Shaping a minibinder for a fimbrial protein

The starting design is a 65-residue minibinder that lays a single strand along its target, a fimbrial protein, with a helix resting alongside.

Target: MKFNSTLLALSVAALFATGTANAAITGTPSAKLTVQSTITAGTCTAKVTNSAGADATEVNFGDVYKADLENKSRVEPLKISFTGCAGVKKAMVSAASGTGGSCSGNNLDGDAYAAGQNTAFELWSGAVDSGLQLNCKTPPAAQAVTITSGVGEFPMNSRIVIAKDKTIADVGTGSVTAPVTFTVTYQ

Starting binder: QLPQRLYAFFFARLYPDNGRGRGASPEARRRRAAEEAAMRARMAEQMRRYEEEEEEERRRQRQQQ

Binder residues 4 to 13 form the strand, hydrogen bonding to target backbone on both sides. Each variant carries two or more swaps and is compared with the parent, the best design so far. All structures and binding effects are computed estimates that only experiments could confirm.

1. The binder's L6 sits against target A46, V48, I80 and F182. Its F9 and F11 touch target E58, and its M39 touches target S175. Would predicted binding stay the same with L6F+F9A+F11Q+M39Q? Result: No, it would fall sharply. No reliable bound structure emerges, so the cause is unclear, though phenylalanine may crowd the leucine's pocket.

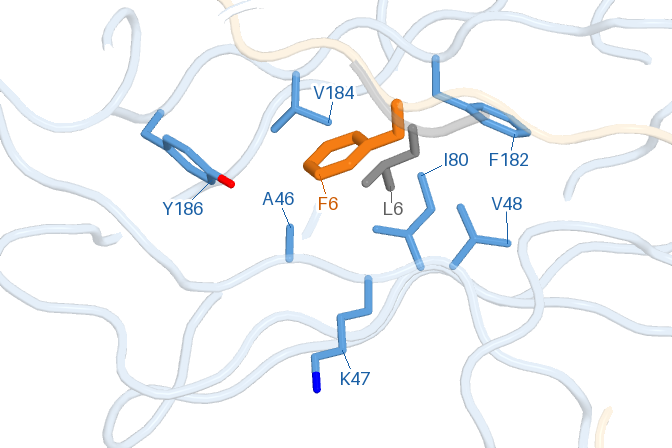
L6F near target A46, V48, I80 and F182, with the old side chain gray, the new one orange and target residues blue. Dashes in these pictures mark polar contacts in a single prediction; the description keeps to bonds found in a majority of the models.

2. Binder Q4 hydrogen bonds to target Y186, and binder A12 touches target F121. Does Q4I+A12I strengthen predicted binding? Result: No, it gets much weaker, and the binder's placement becomes uncertain. Isoleucine cannot make a side-chain hydrogen bond at 4 and may be too bulky at 12.

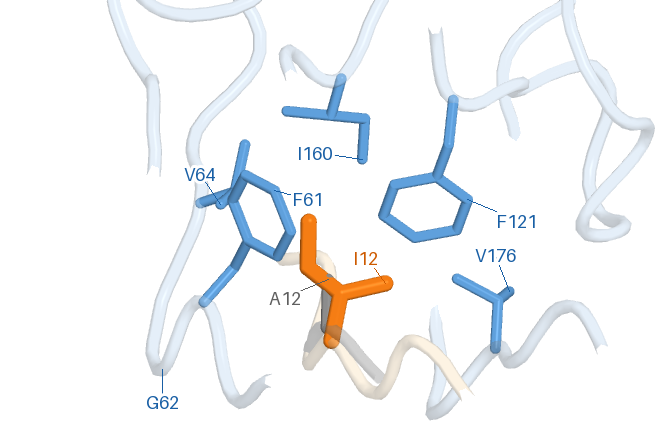
A12I near target F61, V64, F121 and I160.

3. The binder's F10 nestles against target V59, F121 and V180, while its A12 also meets target F121. Is F10G+A12I predicted to bind better or worse? Result: Far worse, with no dependable docking. Glycine removes a large hydrophobic anchor and is poorly suited to strands, and extra bulk at 12 apparently does not compensate.

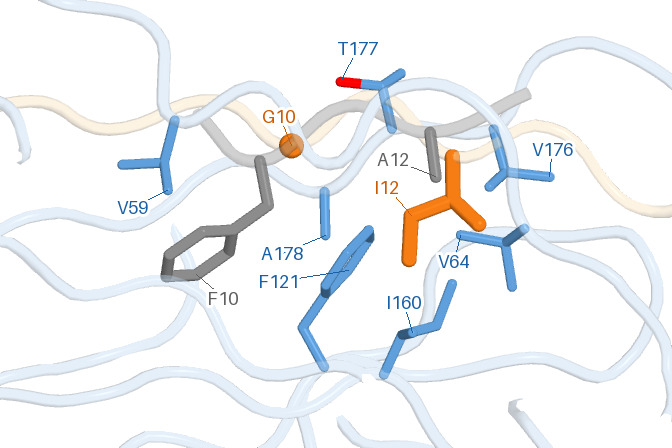
F10G+A12I laid onto the parent's pose, near target V59, F121 and V176.

4. Binder F9 rests on target T57 and E58, next to the inward-facing binder F10. Does F9R+F10H make the binder less sticky? Result: Yes, far less in the prediction, which finds no convincing complex. Histidine keeps a ring at 10 but may be too polar for that pocket.

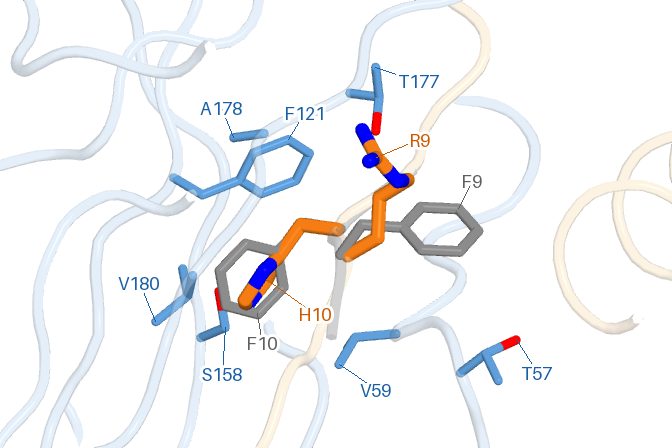
F9R+F10H near target T57, V59, F121 and V180.

5. Binder L6 and F10 occupy hydrophobic pockets, binder R13 forms a salt bridge with target D63, and binder M43 touches target T177. Would computed binding hold steady with L6Y+F10H+R13H+M43F? Result: No, it would drop steeply, leaving no trustworthy placement. Polar groups in both pockets are plausible culprits.

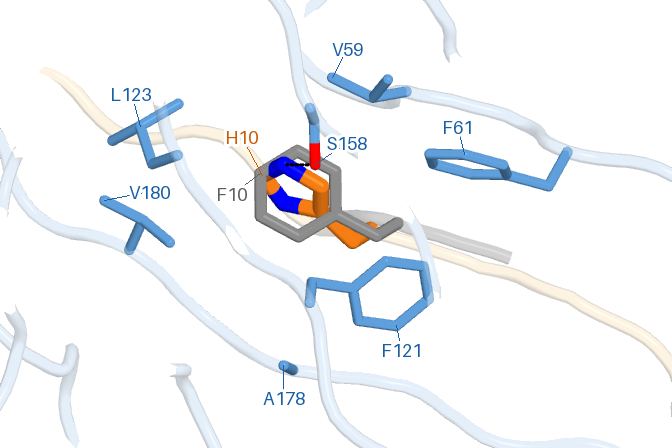
F10H near target V59, F121, L123 and V180.

6. Binder F9 touches target T57 and E58, and binder A12 touches target F121. The binder's R20 pairs with target D63, while its E36 grazes target S175. Does F9R+A12L+R20W+E36T strengthen predicted binding? Result: No, it weakens greatly, and the bound arrangement is unresolved. Crowding at 12 or the removed charge at 20 could contribute.

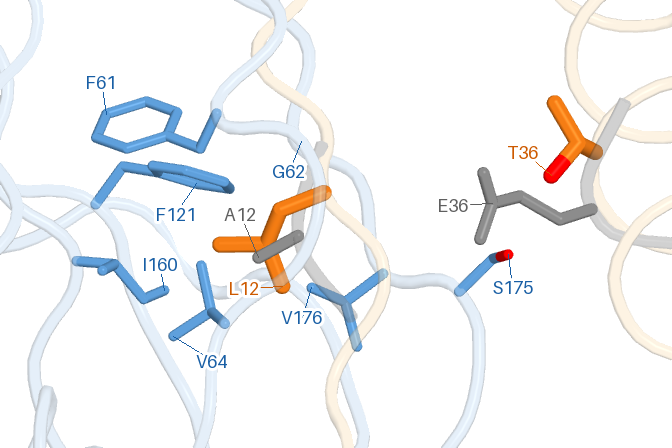
A12L and E36T near target V64, F121, S175 and V176.

7. Binder R5 hydrogen bonds to target T183, and binder R40 forms a salt bridge with target E58. Should we expect a tighter or a looser hold on the target with R5K+R40Q? Result: Looser, by the prediction. Binder K5 still touches target T181 but loses the hydrogen bond, and binder Q40 makes no lasting contact. The missing polar links may explain the decline.

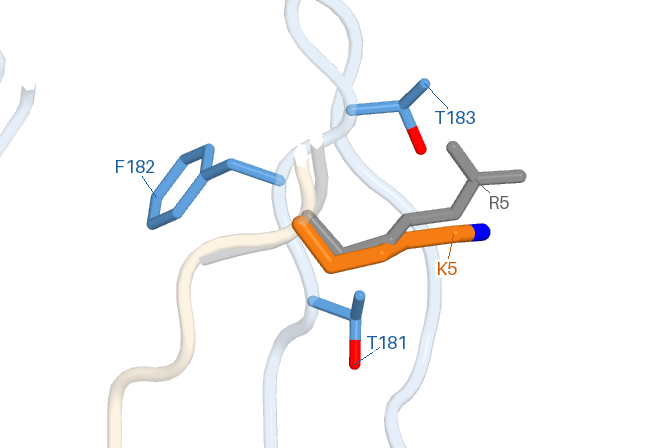
R5K near target T181, F182 and T183.

8. The binder's R5 reaches target T183, and its F10 fills the pocket by target V59 and F121. Is the binder less sticky with R5T+F10Q? Result: Yes, it is predicted to be less sticky. Binder T5 loses the hydrogen bond. Binder Q10 gains one to target S158 but no longer packs against target V180, probably a poor trade in such oily surroundings.

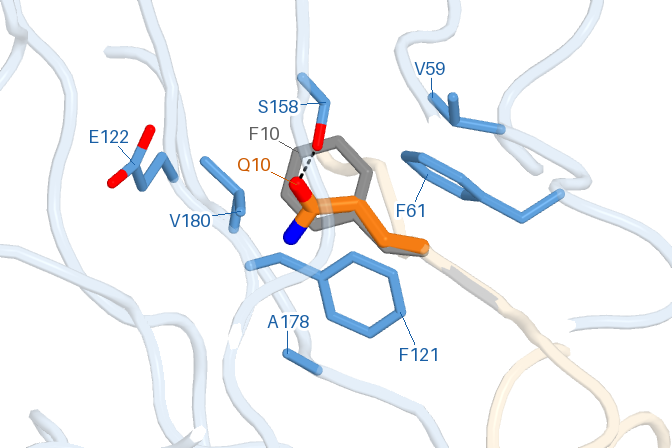
F10Q near target V59, F121, S158 and V180.

9. Binder R13 pairs with target D63, and binder Y15 lies against target D63 and Y65. Would predicted binding remain the same with R13Y+Y15W? Result: No, it would increase, and this variant becomes the parent. Binder Y13 trades the salt bridge for packing against target G174 and S175, while binder W15 keeps its neighbors and adds a hydrogen bond to target D63. Together, the rings may cover this end of the site better.

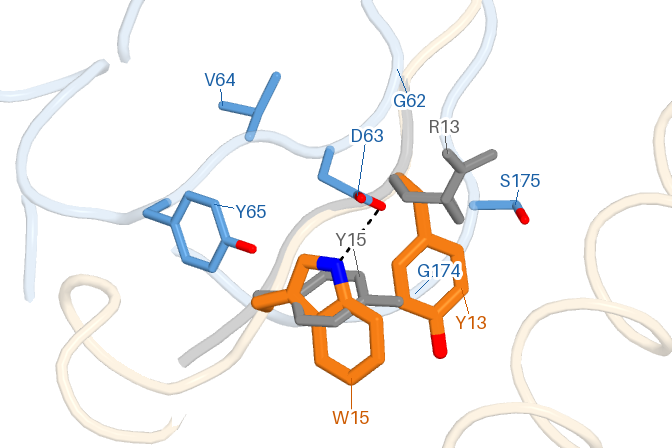
R13Y+Y15W near target D63, Y65, G174 and S175.

10. Binder Y7 touches target T181, and binder L14 spreads across target V64, Q117, T119 and G172. In the binder's helix, E35 bonds to the backbone of target S175, and Q46 touches target T99. Does Y7E+L14I+E35D+Q46R strengthen modelled binding? Result: No, it gets weaker. Binder E7 gains hydrogen bonds to target T99 and T181, and binder R46 still touches target T99. However, binder I14 loses target Q117 and G172, and the shorter binder D35 loses its hydrogen bond, so reduced reach may be the cost.

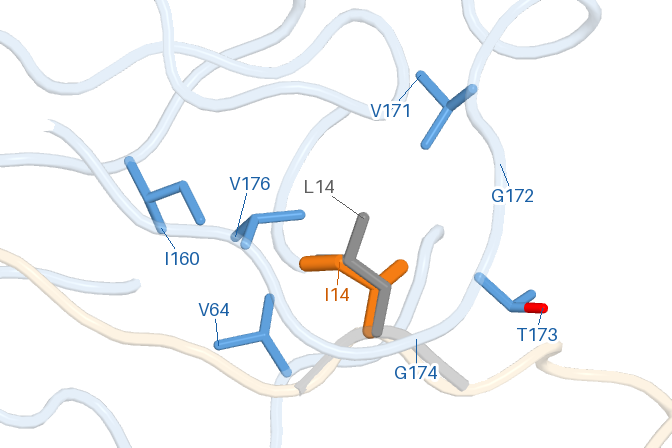
L14I near target V64, G172, T173 and V176.

11. Binder Q1 bonds to the backbone of target Y186, while binder A12 now makes only a backbone link to target V176. Is Q1N+A12I expected to bind better or worse? Result: Much worse. Binder N1 loses contact, while binder I12 presses against target F61, V64, F121, I160 and V176. Those extra contacts may reflect crowding, since every variant that enlarges position 12 fares badly, although none tests it alone.

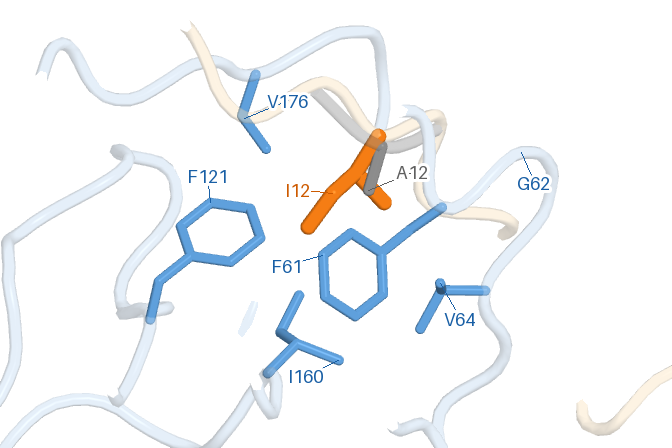
A12I near target F61, V64, F121, I160 and V176.

12. Binder L6 and F10 fill their pockets, binder F9 touches target P179, and binder D17 brushes target Y65 and K66. Does L6Q+F9Y+F10Q+D17N make the binder less sticky? Result: Yes, predicted binding declines. New hydrogen bonds join binder Q6, Y9, Q10 and N17 to target A46, E58, S158 and K66, respectively. They apparently cannot replace the hydrophobic packing lost against target V48, I80, L78 and V180.

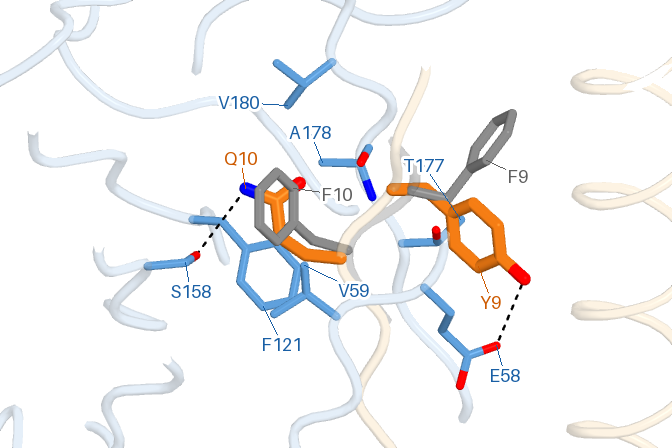
F9Y and F10Q near target E58, V59, F121 and S158.

13. Binder F11 touches target N60 and S175, and binder P16 touches target T173. Would computed binding stay the same with F11M+P16D? Result: No, it would increase, making this the new parent. Binder M11 lies along target E58 and N60, binder D16 keeps proline's contact, and binder E36 gains a hydrogen bond to target N60. Flexible methionine may let the helix settle better, though either swap could be responsible.

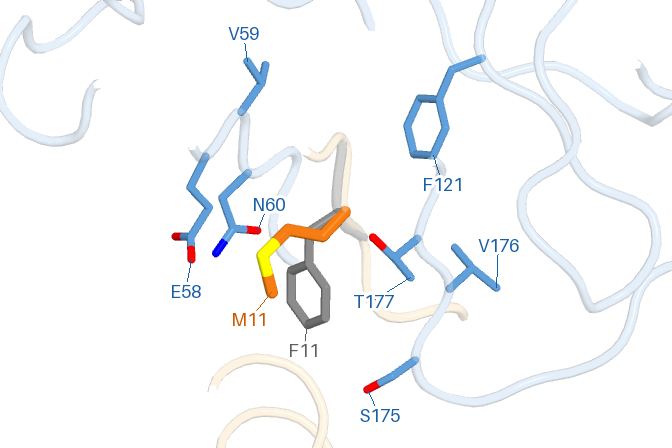
F11M near target E58, N60 and S175.

14. Binder A8 makes only a backbone link to target V180, while binder L14 reaches target Q117 and G172. Does A8K+L14I strengthen predicted binding? Result: No, it stays about the same, so the parent stands. Binder K8 packs against target V48 and T57 and forms a salt bridge with target D55. Binder I14 again gives up target Q117 and G172, so gains and losses may cancel.

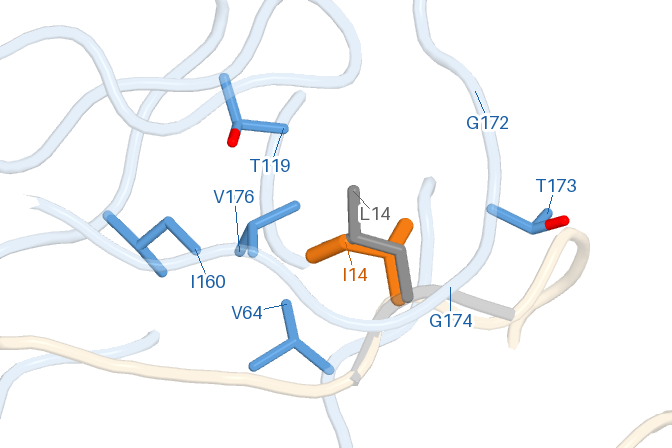
L14I near target V64, T119, G172 and V176.

15. Binder Q4 bonds to target V184 and Y186, and binder A8 to the backbone of target V180. The binder's E54 and Q61 make no stable target contact. Does predicted binding fall or rise with Q4E+A8I+E54D+Q61A? Result: It rises, and all four swaps are kept. Binder E4 preserves its bonds, and binder D54 and A61 remain off the interface. Binder I8 now packs against target V48, T57, V180 and F182. Filling that largely hydrophobic space is the likeliest explanation, though no variant isolates it.

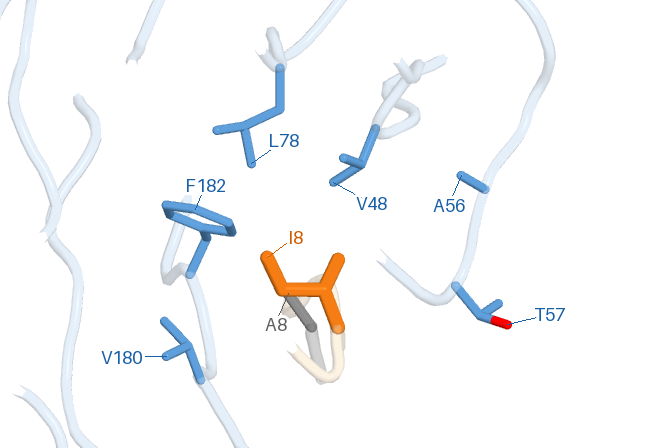
A8I near target V48, T57, V180 and F182.

The best design carries Q4E+A8I+F11M+R13Y+Y15W+P16D+E54D+Q61A. It is predicted to bind far better than the start, with a confidently modelled interface.

Final binder: QLPERLYIFFMAYLWDDNGRGRGASPEARRRRAAEEAAMRARMAEQMRRYEEEDEEERRRARQQQ

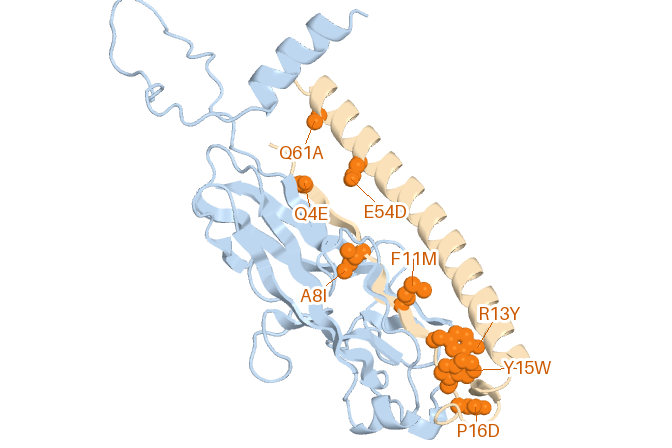
The final complex, with the target pale blue, the binder pale orange and changed side chains as orange spheres.

For this target, the predictions favor a strand with backbone hydrogen bonds along both edges and a well-fitted hydrophobic face. That means binder L6 by target I80, binder I8 by target V48 and F182, binder F10 by target V59 and F121, and a small alanine at binder position 12. Just beyond the strand, binder L14 reaches farther than isoleucine does.

Around that core, the favored design has methionine at binder position 11, aromatic rings at 13 and 15, and a salt bridge from binder R40 to target E58. Because the swaps come in groups, each preference is an inference. The predictions argue most consistently against enlarging binder position 12 and against polar replacements at 6 and 10, even when these add hydrogen bonds.